Designing a minibinder against Bacillus SirA

The target, SirA (sporulation inhibitor of replication protein): MRIYQIHLIVDEFASHFFGRERVIFHLFKEFEESFGEFKQTLEKQIRFITKPIQKLKINHDLVHSLQNNQYFYKNDGVFYLDMNQQSFAQLEIQERSLVMTSWGNYEAETVFFEILRKMESTFLAIDRQRQRCAWLKPIKERKFV

The starting binder, 68 residues long: DRDEVLREMTKSELIDLFLRLKFLLSGEEGDGEFVEEMREIREEVKRLNPRRARALVRNAWKEMVREQ

Folding the sequences together gives this model.
Amino acid sequence: MRIYQIHLIVDEFASHFFGRERVIFHLFKEFEESFGEFKQTLEKQIRFITKPIQKLKINHDLVHSLQNNQYFYKNDGVFYLDMNQQSFAQLEIQERSLVMTSWGNYEAETVFFEILRKMESTFLAIDRQRQRCAWLKPIKERKFV
Amino acid sequence: DRDEVLREMTKSELIDLFLRLKFLLSGEEGDGEFVEEMREIREEVKRLNPRRARALVRNAWKEMVREQ
């Protein structure tokens, strides 16, 4: 089973991300591992560098993109792709993040990731189990100078 | 939205955020001399009232945006 937390990063902050993904990941990792007042401090730092999810827009665009997909269904606000018990993904929209849970092969989760990366350029996925992160949209033209 | 988050922060939290932004602006890992500089800045900033501390964070953020 794979679990991803997907955050929408403020555009200005995201532009500094070449070579800095480790710093961003560390902030989210510290938040997950912390307790008490320190966790509250980190939560506020995360809120400062992230944007709330536009729930209505994301919901509409997901339904529009998936309406003709035979494996798609929605239940209690959660989006599902169940590909003949070989690939499964579910996507939940929260106030400040998306949560994807998947298992089996990568086909179902890839469908969700491909849709999401077209919606916003600064979605950052946190992989809890592998302790890494990645942008949903590939960075093709970042300057190195 | 970001101003709202700043108003929710204690002074200690504002100082921590300011130092995190300064670290990101430097582009360095925070070696010994840099770490000592940050410690000295933390002590100086502790004397600020919350309004000035929020202004410090806003200015650090604006500087980061301008470097693009």

The site is mostly helical. It combines the target's nonpolar F13, V23, L27 and F48 with polar and charged residues, including E12, H16, E30, K44, Q45 and R47. The binder meets it mainly through helices 1, 2 and 4. All structures and changes in binding described here are computed predictions, with no measurement to confirm them. Each trial modifies the working design, meaning the best one so far.

What happens with E to D at position 13, L to A at 17, E to D at 67 and Q to D at 68? Binder E13 forms a salt bridge with target K44 and a hydrogen bond with T41. Binder L17 rests on target F48, E67 grazes H16, and Q68 hydrogen-bonds to E12 and S15. The set is predicted to be strongly deleterious, and no reliable pose emerges. Shorter side chains may fall short of their partners, though no single replacement can be blamed.

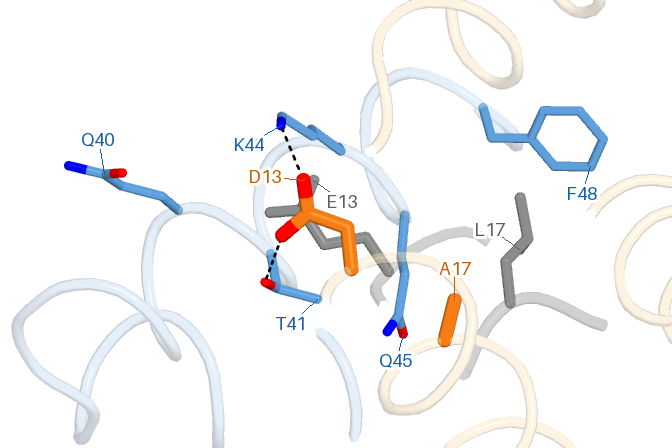
E to D at 13 and L to A at 17 near target T41, K44 and F48, with old side chains gray, new ones orange and target residues blue. Here and below, any dashes link polar atoms that lie close in one sampled model; the discussion ignores those that don't recur across predictions.

How does E to D at position 13 fare alongside V to M at 5, L to Y at 21 and V to I at 65? Besides E13's link to target K44, this involves binder V5 against K44, R47 and F48, L21 against F13 and F48, and V65 against E12. The prediction is again strongly deleterious, with the binder's placement uncertain. Three larger side chains might crowd the interface while the shorter acid weakens the salt bridge.

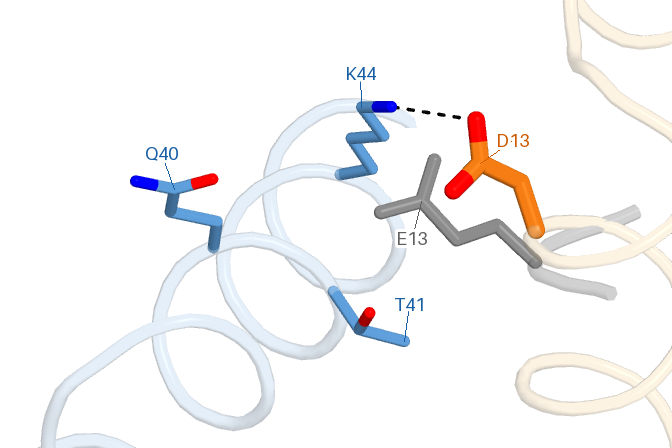
E to D at 13 beside target Q40, T41 and K44.

What about E to T at position 13 with Q to K at 68? The old residues hold target T41 and K44, and E12, S15 and H16, respectively. This pair is predicted to be strongly deleterious and yields no dependable complex. Threonine cannot form a salt bridge, which is one plausible cause, but the lysine may also contribute.

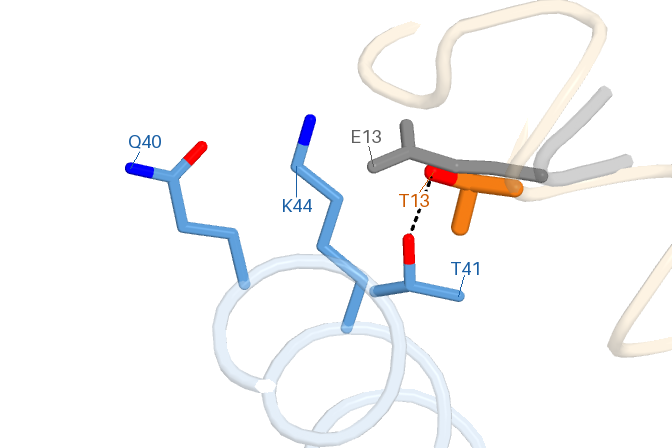
E to T at 13 near target Q40, T41 and K44.

Does it matter if we make E to D at position 8 and L to I at 17? Binder E8 pairs with target R47 and has a backbone hydrogen bond with K44, while L17 lies against F48. Though both replacements are conservative, together they are predicted to be deleterious, and the pose becomes uncertain. Aspartate has less reach, and isoleucine branches closer to the backbone, so either could spoil the fit.

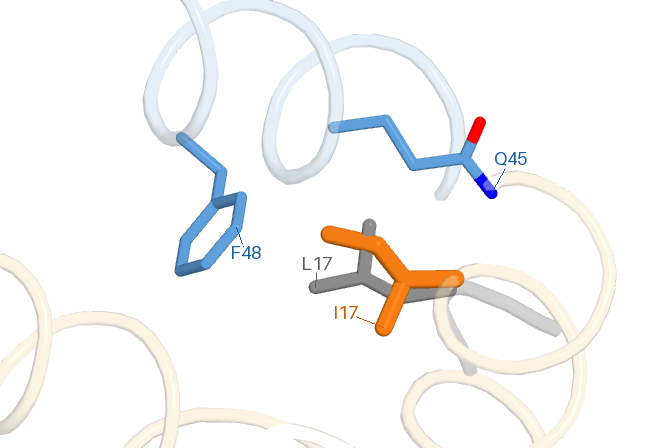
L to I at 17 next to target Q45 and F48.

What does V to R at position 57 do alone? This valine, in the binder's helix 4, only brushes target F48. The replacement is predicted to be deleterious, leaving no trustworthy pose. So light a contact explains little, although a long, charged side chain may be hard to accommodate there.

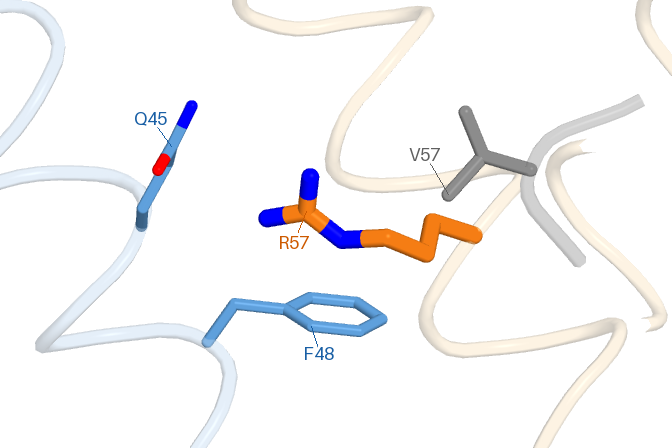
V to R at 57, overlaid on the working design's pose, near target Q45 and F48.

And E to R at position 13, with nothing else changed? The glutamate contacts target T41 and balances the charge of K44. Reversing its charge is predicted to be strongly deleterious, and the binder finds no settled position. Arginine probably turns attraction to K44 into repulsion. This isolates position 13 as sensitive, consistent with the earlier trials that shortened or removed its acid.

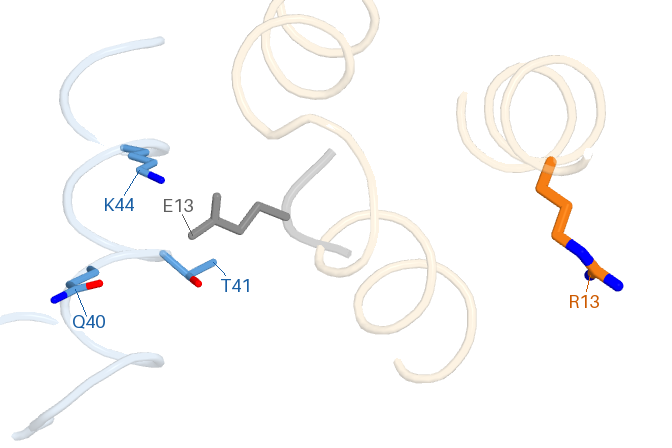
E to R at 13, overlaid on the working design's pose, with target Q40, T41 and K44.

What follows from R to I at position 2 and W to R at 61? Both old residues lean on target F48, and the tryptophan also covers V10 and F13. A deleterious effect is predicted, without a credible bound arrangement. Trading a ring for a flexible, charged chain may suit this nonpolar patch poorly, but the two effects cannot be separated.

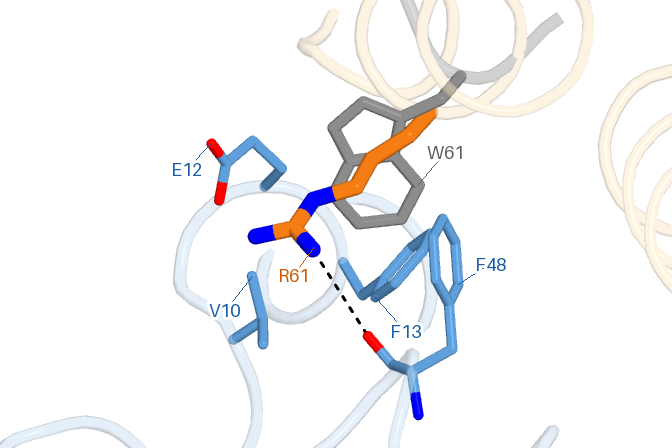
W to R at 61 among target V10, E12, F13 and F48.

How does the binder respond to L to M at position 24? The leucine, in helix 2, touches target F13 and V23 and has a backbone hydrogen bond with target R20. Methionine is predicted to be beneficial and joins the working design. It keeps those contacts and adds target F17 and I24, probably because its longer, unbranched chain can thread further into the nonpolar patch. Elsewhere binder V57 settles against F48, while the hydrogen bonds from binder E13 to T41 and from Q68 to S15 disappear, suggesting that neither is essential.

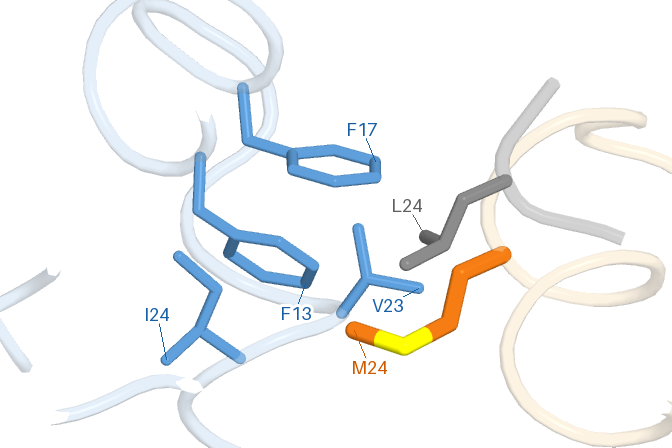
L to M at 24 with target F13, F17, V23 and I24.

What comes of R to A at position 2 with L to P at 25? Binder R2 contacts target F48, and L25 now sits against target H16. The pair is predicted to be strongly deleterious, and no convincing pose results. Proline lacks a backbone amide hydrogen and may distort helix 2 right beside M24, while alanine offers F48 little surface.

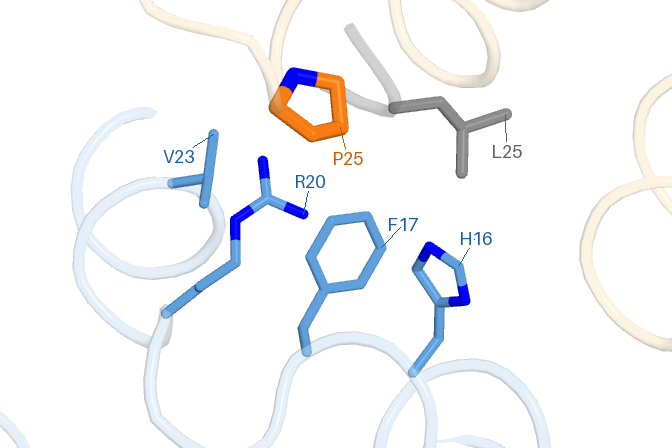
L to P at 25, overlaid on the working design's pose, near target H16, F17, R20 and V23.

What if we combine D to K at position 16, I to L at 41, V to A at 57 and W to H at 61? Binder D16 skims target T41 and Q45, and I41 has no lasting target contact. Binder V57 and W61 both meet F48, with W61 also reaching V10 and F13. The combination is predicted to be strongly deleterious, with docking unresolved. Added positive charge near target K44, or reduced bulk around F48, could be responsible.

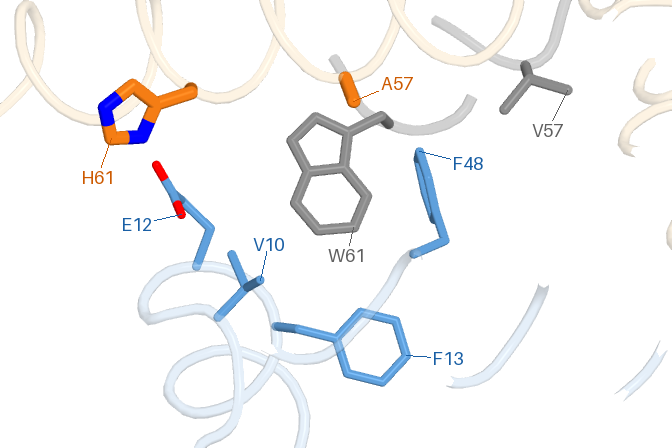
W to H at 61 and V to A at 57, overlaid on the working design's pose, near target V10, E12, F13 and F48.

How do E to W at position 13 and R to M at 20 perform? Binder E13 pairs with target K44. Binder R20 pairs with target E30, hydrogen-bonds to Q45 and lies along L27. These replacements are predicted to be strongly deleterious and give no reliable pose. Two salt bridges are removed at once, and nonpolar bulk probably cannot make up for them.

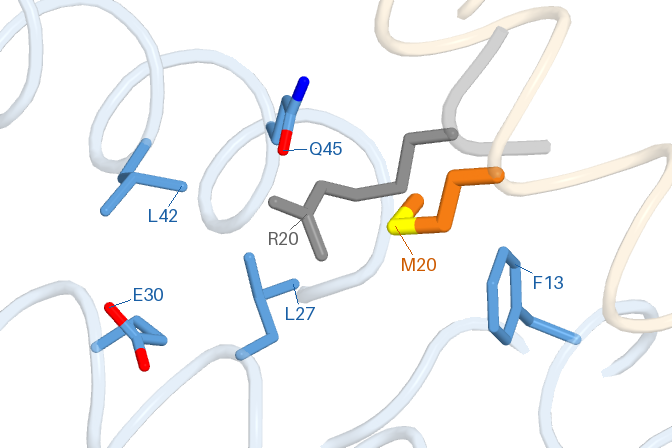
R to M at 20 with target L27, E30 and Q45.

What is the effect of L to H at position 21? In the working design this leucine nestles against target F13. On its own, the replacement is predicted to be strongly deleterious, and the pose is no longer well defined. A polar ring likely fits badly in this nonpolar contact, which would also accord with the earlier trial containing tyrosine here.

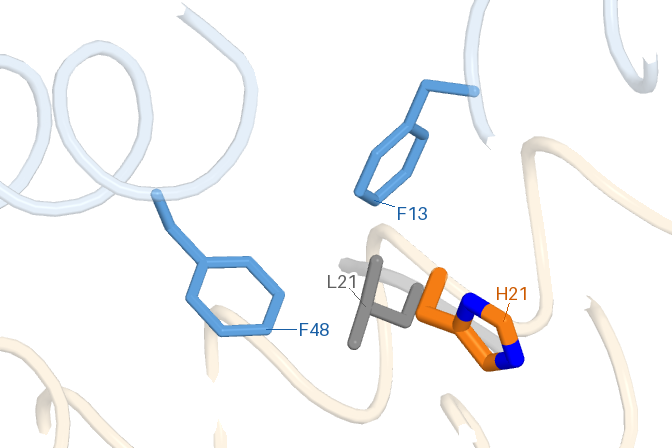
L to H at 21 beside target F13 and F48.

What about E to A at position 13 and R to E at 20? These are the binder's salt-bridge partners for target K44 and E30, respectively. The predicted result is strongly deleterious, with no secure placement. Alanine leaves K44 without this partner, and the new glutamate would face the like charge of E30. Position 20 is not tested alone here, so its share is unknown.

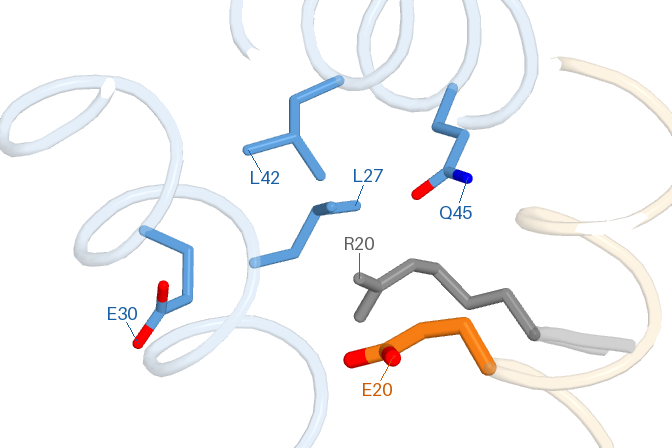
R to E at 20 near target L27, E30, L42 and Q45.

Where do R to Q at position 2 and L to F at 25 lead? The arginine touches target F48, and the leucine touches H16. Together the replacements are predicted to be beneficial, and both are carried forward. Binder Q2 stays against F48 and adds a hydrogen bond to its backbone, while F25 spreads across target F13, H16 and F17. Binder V5 gains contact with K44, although V57 loses F48 and M64 loses F13 and H16. The new hydrogen bond, the clustering of rings, or both may explain the gain.

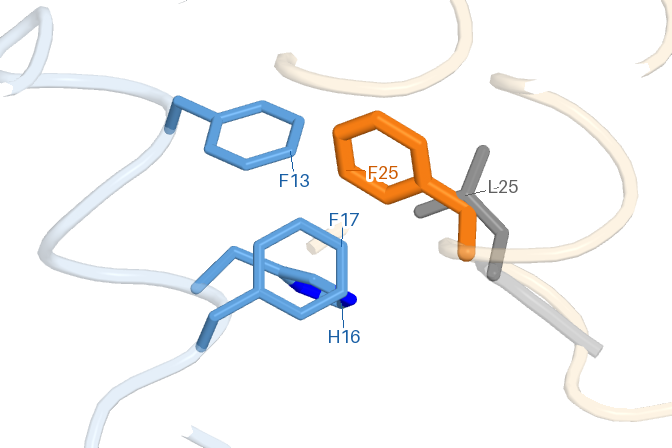
L to F at 25 with target F13, H16 and F17.

What do W to H at position 61 and V to A at 65 bring? Binder W61 now contacts target F13 and F48, and V65 contacts E12. The pair is predicted to be deleterious. Histidine keeps both aromatic contacts, but alanine scarcely reaches E12. Binder L21 gains contact with F13, while M24 loses target F13 and I24. Two smaller side chains may leave the interface looser, though neither is singled out.

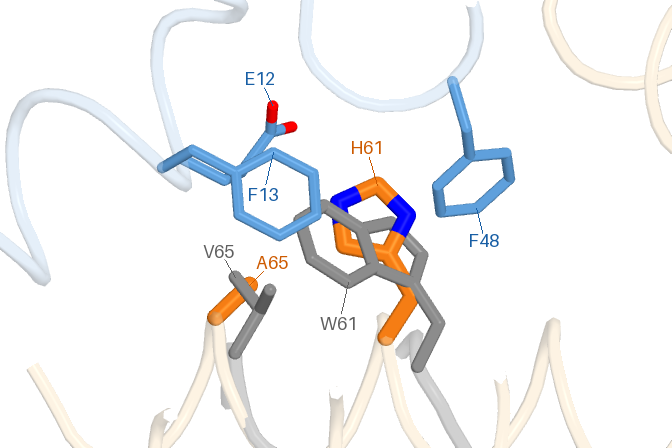
W to H at 61 and V to A at 65 near target E12, F13 and F48.

What happens when W to H at position 61 comes with L to F at 17, V to M at 35 and Q to S at 68? Binder W61 touches target F13 and F48, L17 touches Q45 and F48, and Q68 touches H16. Binder V35 has no persistent target contact. All four enter the working design, as the set is predicted to be beneficial.

Binder H61 retains both aromatic contacts and hydrogen-bonds to target E12. Binder S68 bonds to that residue's backbone, and Q2 gains a bond to E12 too. The binder's new F17 keeps the leucine's partners, and M35 stays off the interface. Binder M9 picks up Q45 and L21 trades F48 for F13, while M24 loses I24 and F25 loses F13. The polar network around E12 may account for the gain, but histidine also appears in two rejected sets, so its value may depend on its neighbors.

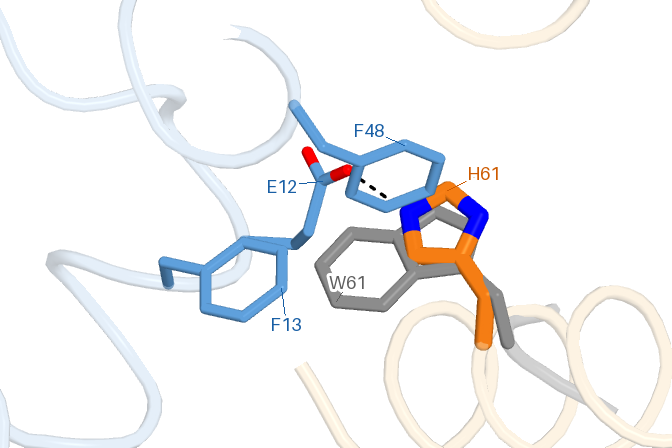
W to H at 61 beside target E12, F13 and F48.

How do Q to V at position 2, V to D at 5, M to K at 9 and F to Y at 17 turn out? Binder Q2 hydrogen-bonds to target E12 and the F48 backbone, and V5 contacts K44, R47 and F48. Binder M9 contacts K44 and Q45, and binder F17 meets Q45 and F48. The set is predicted to be strongly deleterious, with no dependable pose. Lost hydrogen bonds, new charges in close-fitting spots or the added hydroxyl could each contribute.

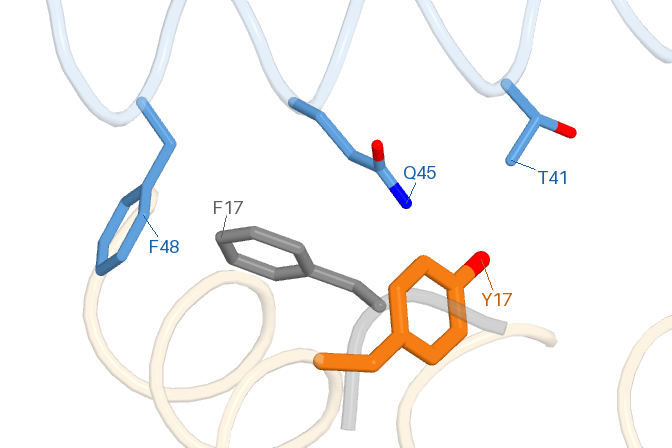
F to Y at 17 near target T41, Q45 and F48.

What does M to D at position 9 do by itself? This loop methionine lies against target K44 and Q45. Despite the nearby positive charge, aspartate is predicted to be strongly deleterious, and the binder's position becomes uncertain. The spot likely needs a long nonpolar chain against the hydrocarbon parts of those residues, which would also fit the trial containing lysine here.

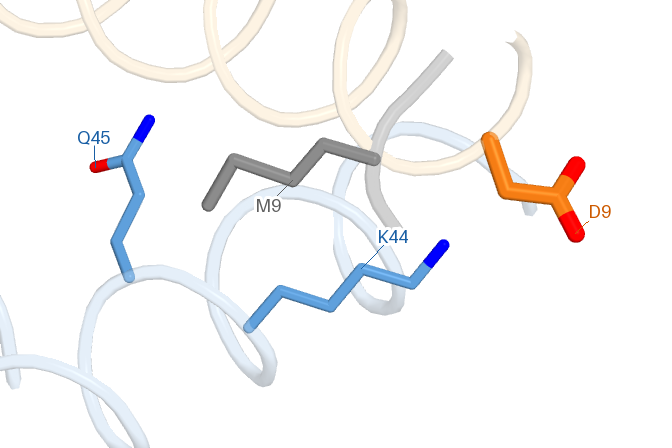
M to D at 9, overlaid on the working design's pose, with target K44 and Q45.

The best design overall carries Q2, F17, M24, F25, M35, H61 and S68. It is predicted to bind far better than the start, with a confidently modelled interface.

Its sequence: DQDEVLREMTKSELIDFFLRLKFMFSGEEGDGEFMEEMREIREEVKRLNPRRARALVRNAHKEMVRES

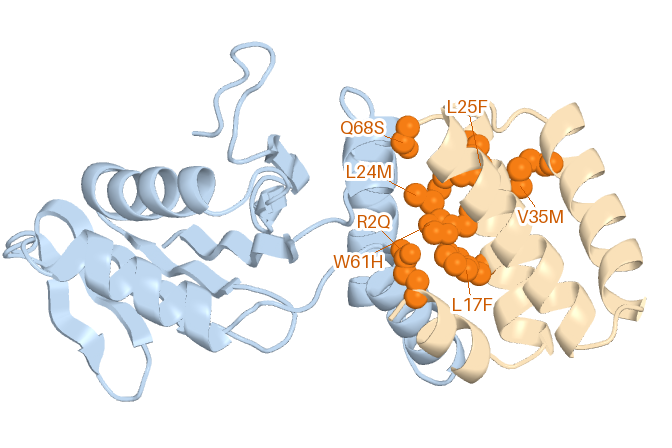
The final complex, with the target pale blue, the binder pale orange and side chains that differ from the start as orange spheres.

The predictions favor nonpolar packing framed by matched charges. On the binder, keep glutamate at 13 for target K44 and, on less direct evidence, arginine at 20 for E30 and glutamate at 8 for R47. Binder V5, L6 and F17 cover target F48, M9 lies along K44 and Q45, and L21 meets F13. Flexible methionine at 24 suits target F17 and V23, and phenylalanine at 25 suits H16 and F17. Around target E12, the models favor hydrogen-bonding side chains at binder positions 2, 61 and 68, with M64 and V65 packed alongside, though these are supported only in combination.

The clearest things to avoid, according to the single-replacement predictions, are arginine at binder position 13 or 57, histidine at 21 and aspartate at 9. Combined trials also caution against shortening or removing the salt-bridging side chains, and against proline in helix 2.